The starting design is a 63-residue minibinder that lays its first helix and a small sheet against the C-terminal end of its target, 2-C-methyl-D-erythritol 4-phosphate cytidylyltransferase from Neisseria meningitidis serogroup C. All structures and outcomes described here come from computation, not measurement.

Target sequence: MKRKNIALIPAAGIGARFGADKPKQYVEIGSKTVLEHTIGIFERHEAVDLTVVVVSPEDTFADKVQTAFPQVRVWKNGGQTRAETVRNGVAKLLEIGLASADDNILVHDAARCCLPSEALTRLIEQAGNAAEGGILAISIADTLKRAEGGQISATVERTSLWQAQTPQLFRAGLLHRALAAENLDGITDEASAVEKLGIRPLLVQGDARNLKLTQPQDAYIVRLLLNAV

Starting binder: DDYSSDEAIDLLIALYRRERSQGKEPQPVDSPADFPDEDDDEFYATDDGVYLYVDGVWYFLPR

The site centres on a target helix whose Y220, I221, L224 and L225 form a largely hydrophobic surface. The binder's first helix covers this surface and the nearby loops with I9, L12, I13 and Y16. Binder strand residues F43, L52 and V54 gather around target L224, and the binder's P26 rests against target Y220.

Charge pairs flank this patch. At one end, binder R20 forms a salt bridge with target D218. At the other, binder D41 and D55 both pair with target R223, and D41 also makes a backbone hydrogen bond to target N227.

## Mutant 1: position 6

Swapping D to E at position 6 gives a mutant that scores slightly above the starting design. This helix residue keeps its charge and grows by a methylene group. Neither version makes lasting contact with the target, so the contacts do not explain the gain. E6 is carried forward.

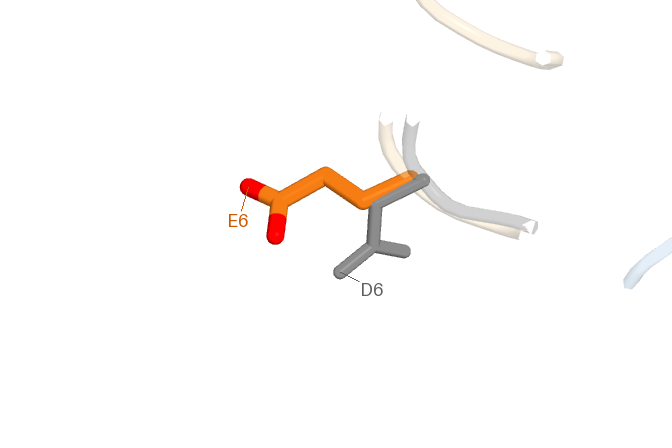
D to E at position 6, with the old side chain gray and the new one orange; target residues, blue in other close-ups, are too distant to appear. In every panel, a dashed line is a polar contact in that particular model; the text goes by what most predictions agree on, which may be fewer bonds.

## Mutant 2: positions 25, 26, 41 and 55

This mutant combines E to S at position 25, P to W at 26, D to I at 41 and D to Y at 55. It ranks far lower than the best design so far and is dropped. The old E25 and P26 lie against target Q217 and Y220, while the aspartates pair with target R223. The mutant cannot be placed reliably. Lost charge pairing is a plausible cause, though the swaps are not separated here.

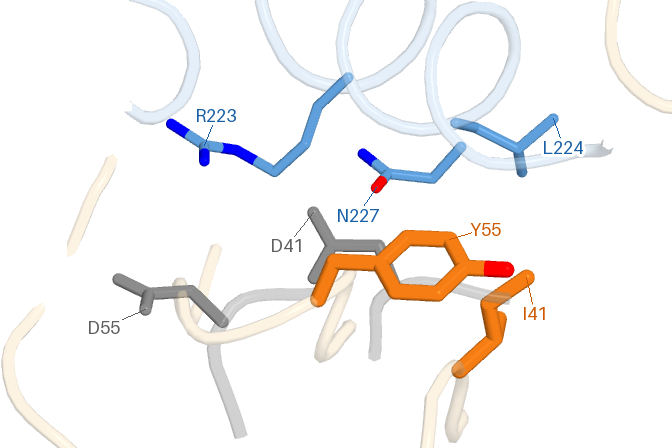
D to Y at position 55 and D to I at 41, with target R223, L224 and N227.

## Mutant 3: positions 9, 12 and 43

With I to Y at position 9, L to Y at 12 and F to L at 43, the modelled interface deteriorates, and the binder sits differently. Position 9 moves from target R209 to Y220 and L224, and position 43 leaves target L224 and A228 for Y220. Binder Y12 now hydrogen bonds to the target backbone at Q217 and I221. The bulky tyrosines may not fit the original arrangement, and new hydrogen bonds need not make up for disturbed packing. None of these swaps is kept.

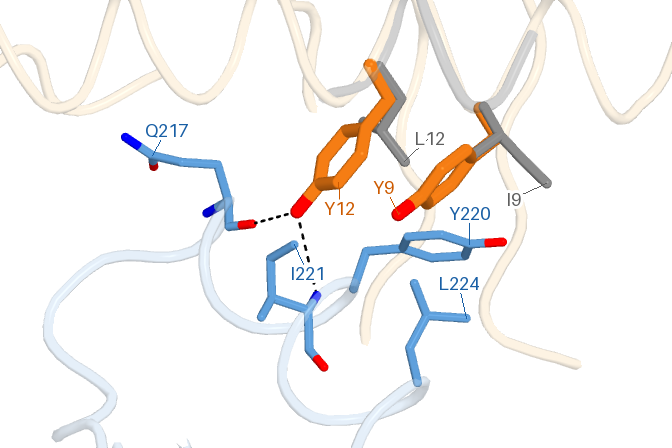
L to Y at position 12 and I to Y at 9, with the old binder overlaid on the new pose beside target Q217, Y220, I221 and L224.

## Mutant 4: position 16

Y to W at position 16 leaves the ranking about unchanged. Like the tyrosine, the tryptophan touches target L211, D218, Y220 and I221 and hydrogen bonds to D218. Both offer an aromatic face and a hydrogen bond donor, which probably makes them interchangeable here. Elsewhere, binder R20 loses contact with target Q215, and binder D41 loses its backbone bond to target N227. The best design so far stands.

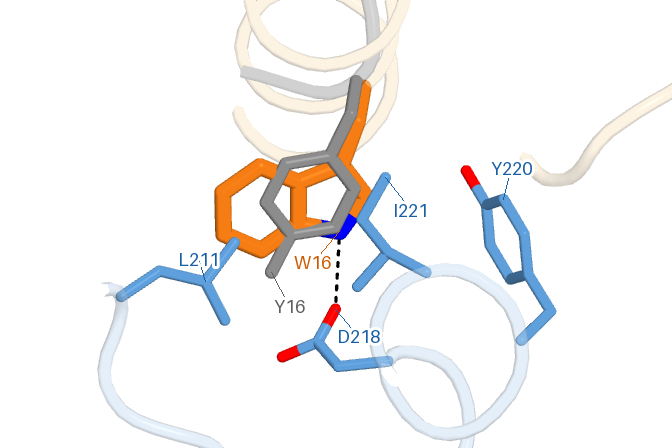
Y to W at position 16, with target L211, D218, Y220 and I221.

## Mutant 5: positions 9, 41 and 42

Together, I to Y at position 9, D to S at 41 and E to V at 42 make a far poorer predicted binder, which is set aside. Beforehand, I9 leans on target R209, D41 engages target R223 and N227, and E42 only grazes target L224. Afterwards, no dependable binding arrangement emerges. Positions 9 and 41 both feature in earlier losses, so either could contribute.

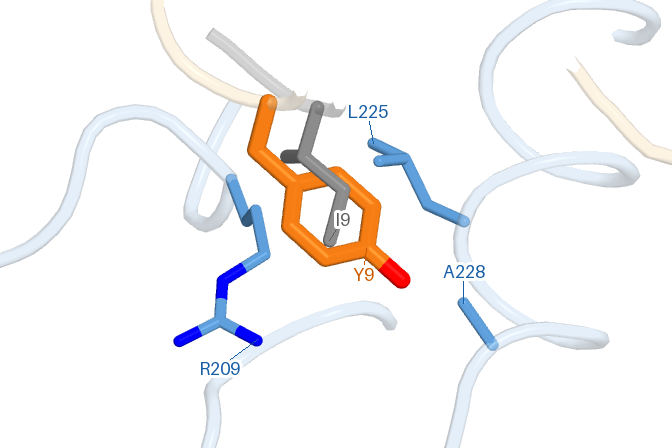
I to Y at position 9, with target R209, L225 and A228.

## Mutant 6: position 41

On its own, D to S at position 41 scores far below the best design so far. The aspartate supplies a salt bridge to target R223 and a backbone hydrogen bond to target N227; with serine, the whole binder's placement becomes uncertain. Serine has the same backbone groups but no charge, suggesting that the carboxylate is what matters. Its loss could be enough to account for mutants 2 and 5, although that does not clear their other swaps. D41 stays.

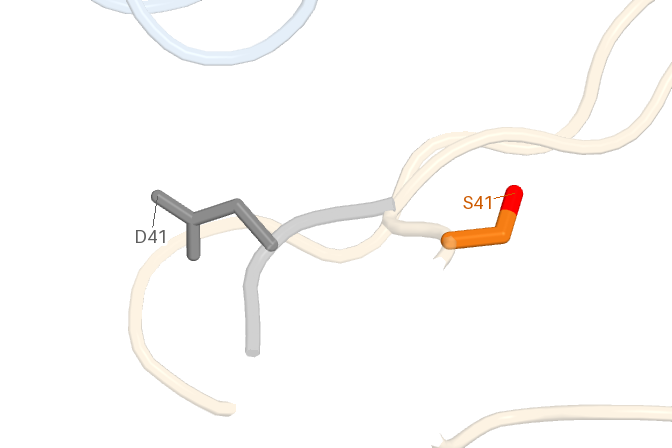
D to S at position 41, with the old binder overlaid on the new pose and no target residue near enough to draw.

## Mutant 7: position 53

The mutant with Y to W at position 53 ranks about level with the best design so far and is not adopted. Either ring on this second strand merely brushes target L224, so extra aromatic surface probably has little to cover. Binder R20 shifts its hydrogen bond from target T214 to Q215 and also reaches target Q217.

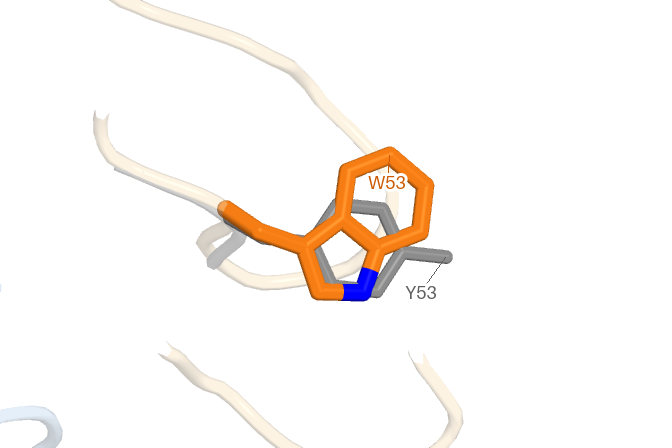
Y to W at position 53, with no target residue near enough to draw.

## Mutant 8: positions 13, 17, 20 and 25

Here the swaps are I to Y at position 13, R to V at 17, R to E at 20 and E to Y at 25. The mutant ranks far lower, has no trustworthy pose and is discarded. In the best design so far, I13 nestles against target A208, R209 and L225, R17 skims target I138 and A208, and E25 meets target Q217. Binder R20 pairs with target D218, so reversing its charge could turn attraction into repulsion. Crowding by Y13 is another possibility, and neither is tested alone.

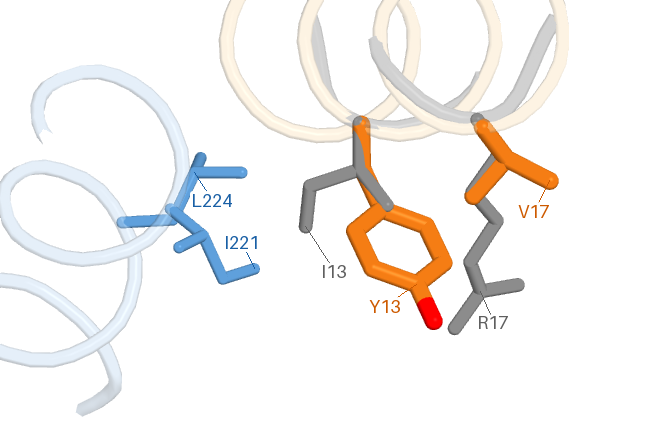
I to Y at position 13 and R to V at 17, with the old binder overlaid on the new pose beside target I221 and L224.

## Mutant 9: position 55

D to W at position 55 yields a much poorer predicted binder. This loop aspartate forms a salt bridge with target R223, which a large neutral indole cannot reproduce, and the mutant finds no convincing place on the target. Lost charge, added bulk or both may be responsible. D55 is retained.

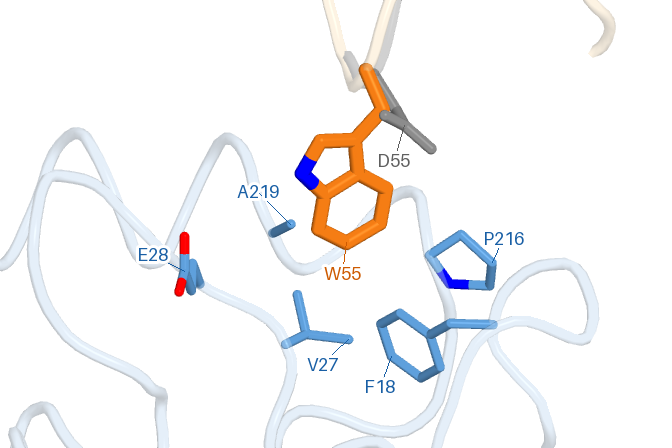
D to W at position 55, with the old binder overlaid on the new pose beside target residues F18, V27, E28, P216 and A219.

## Mutant 10: positions 16, 29 and 42

With Y to W at position 16, V to I at 29 and E to S at 42, the modelled interface improves greatly. W16 preserves the tyrosine's contacts, including the hydrogen bond to target D218. Loop position 29 still has no stable target contact, and position 42 still only grazes target L224. Binder D55 gains packing against target R223.

These small changes do not explain so large a gain. Since W16 alone makes little difference, the other swaps or the combination presumably matter, perhaps through the binder's own fold. All three are carried forward.

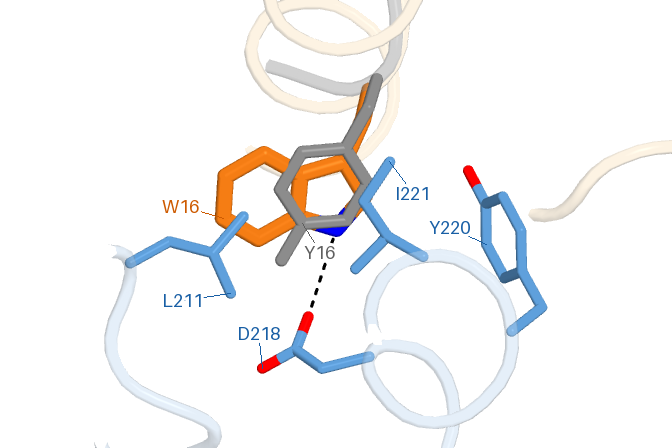
Y to W at position 16, among target L211, D218, Y220 and I221.

## Mutant 11: positions 27, 52, 54 and 63

A mutant carrying Q to E at position 27, L to S at 52, V to L at 54 and R to A at 63 scores about the same as the best design so far. On the second strand, S52 stays against target Y220 and L224 and adds a hydrogen bond to Y220, while the longer L54 also reaches target R223. Positions 27 and 63 lie off the interface. Binder D40 gains a salt bridge to target R223, but binder W16 loses its contact with target L211 and its hydrogen bond to D218. Gains and losses may cancel, and the swaps are not kept.

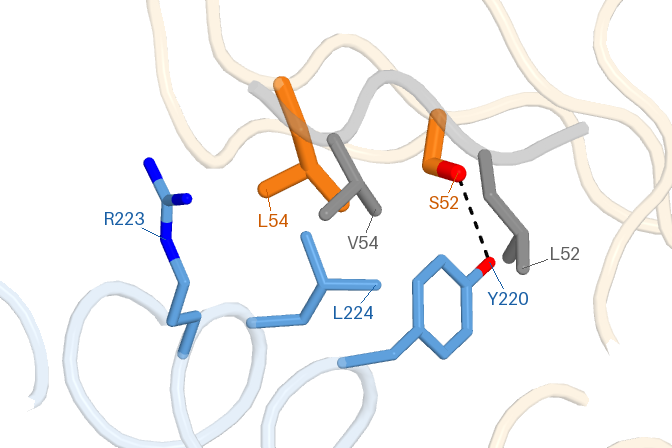
V to L at position 54 and L to S at 52, with target Y220, R223 and L224.

## Mutant 12: positions 10, 19, 40 and 52

Combining D to Q at position 10, E to A at 19, D to P at 40 and L to S at 52 produces a better predicted binder. Where D40 hardly meets target N227, P40 makes a backbone hydrogen bond to it, possibly because proline restricts the loop's shape. S52 again adds a hydrogen bond to target Y220, Q10 lightly touches target A208, and position 19 remains out of contact. Binder W16 and R20 lose their hydrogen bonds to target D218 and T214, respectively.

No single swap can claim the gain, and S52 also appears in the previous, level result. This mutant becomes the best design so far.

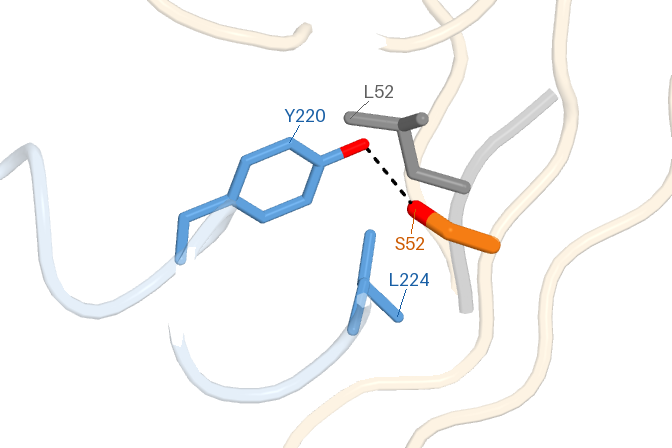
L to S at position 52, with target Y220 and L224.

## Mutant 13: positions 28, 54 and 63

After P to E at position 28, V to L at 54 and R to A at 63, the ranking hardly moves. Both loop positions remain off the interface. L54 adds target R223 to the valine's contacts with Y220 and L224, but binder D41 loses its packing against that arginine, and binder P40 its bond to target N227. Contacts seem to be redistributed without net benefit, and nothing is carried forward.

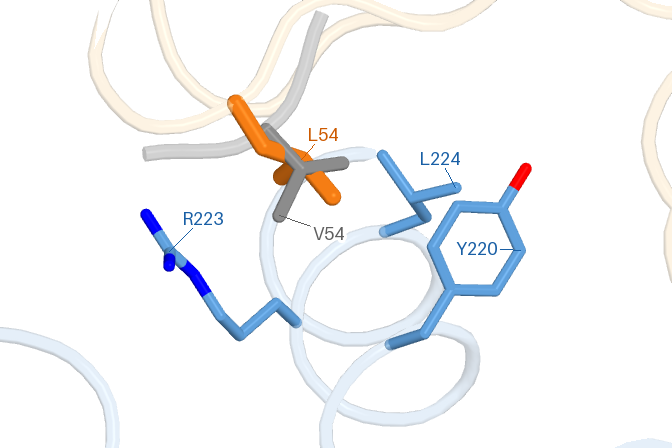
V to L at position 54, with target Y220, R223 and L224.

## Mutant 14: positions 5, 21 and 54

S to A at position 5, S to A at 21 and V to L at 54 give a comparable predicted binder, which is not adopted. Alanine suits a helix, but neither helix position holds on to the target before or after. L54 again reaches target R223, while binder I9 and I13 lose some packing and binder E6 approaches the like-charged target D207. Leucine at 54 thus appears tolerated, with no evident advantage.

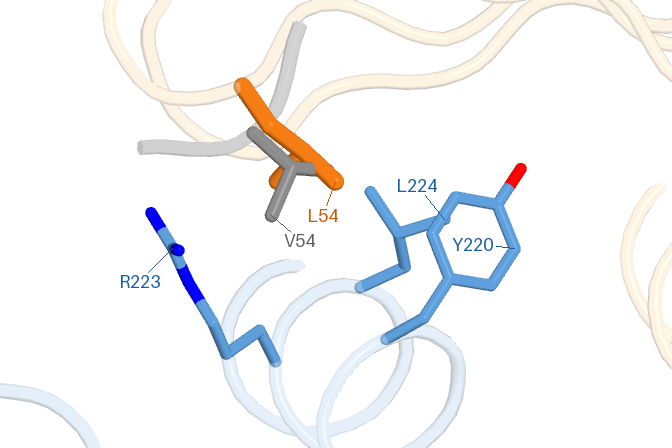
V to L at position 54, beside target Y220, R223 and L224.

## Mutant 15: positions 5, 39 and 59

With S to A at position 5, D to E at 39 and Y to F at 59, the mutant scores on a par with the best design so far. Positions 5 and 39 make no persistent target contact. On the third strand, F59 lies against target Y220 just as the tyrosine does, suggesting that this contact needs no hydroxyl. These swaps are left behind.

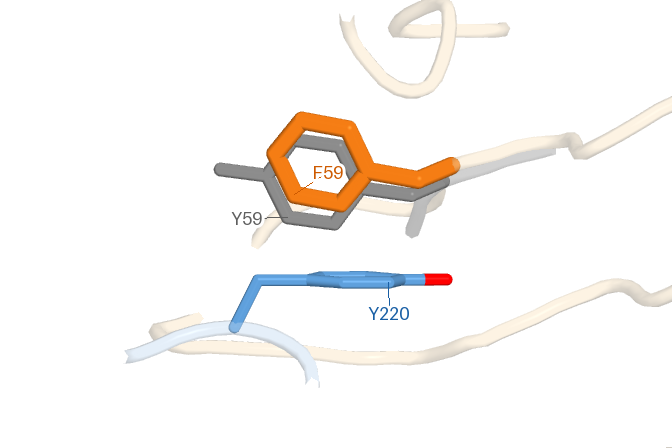
Y to F at position 59, with target Y220.

## What this target wants

The best design overall is mutant 12, which ranks far higher than the start. It carries E6, Q10, W16, A19, I29, P40, S42 and S52.

Final binder: DDYSSEEAIQLLIALWRRARSQGKEPQPIDSPADFPDEDPDSFYATDDGVYSYVDGVWYFLPR

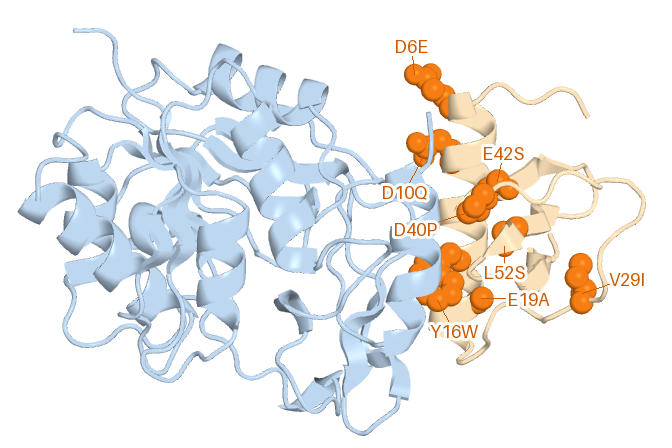
The final complex, with the target pale blue, the binder pale orange and the side chains that differ from the start as orange spheres.

The predictions favor a hydrophobic centre flanked by complementary charges. The clearest evidence is for aspartates at binder positions 41 and 55, facing target R223, since a single swap at either is very costly. Arginine at 20, opposite target D218, also looks worth preserving, though it is changed only alongside other residues.

In the centre, the favored binder keeps aliphatic side chains at 9, 12 and 13, tyrosine or tryptophan at 16, and phenylalanine at 43. Around target Y220 it has proline at 26, valine or leucine at 54, and an aromatic ring at 59. Serine at 52 and proline at 40 add modelled hydrogen bonds, but like I29 and S42 they are supported only as parts of combinations.

The predictions argue against removing the acids beside target R223, and against combinations that put tyrosines at binder positions 9, 12 or 13 or reverse the charge at 20. Extra contacts alone do not reliably make a better predicted binder.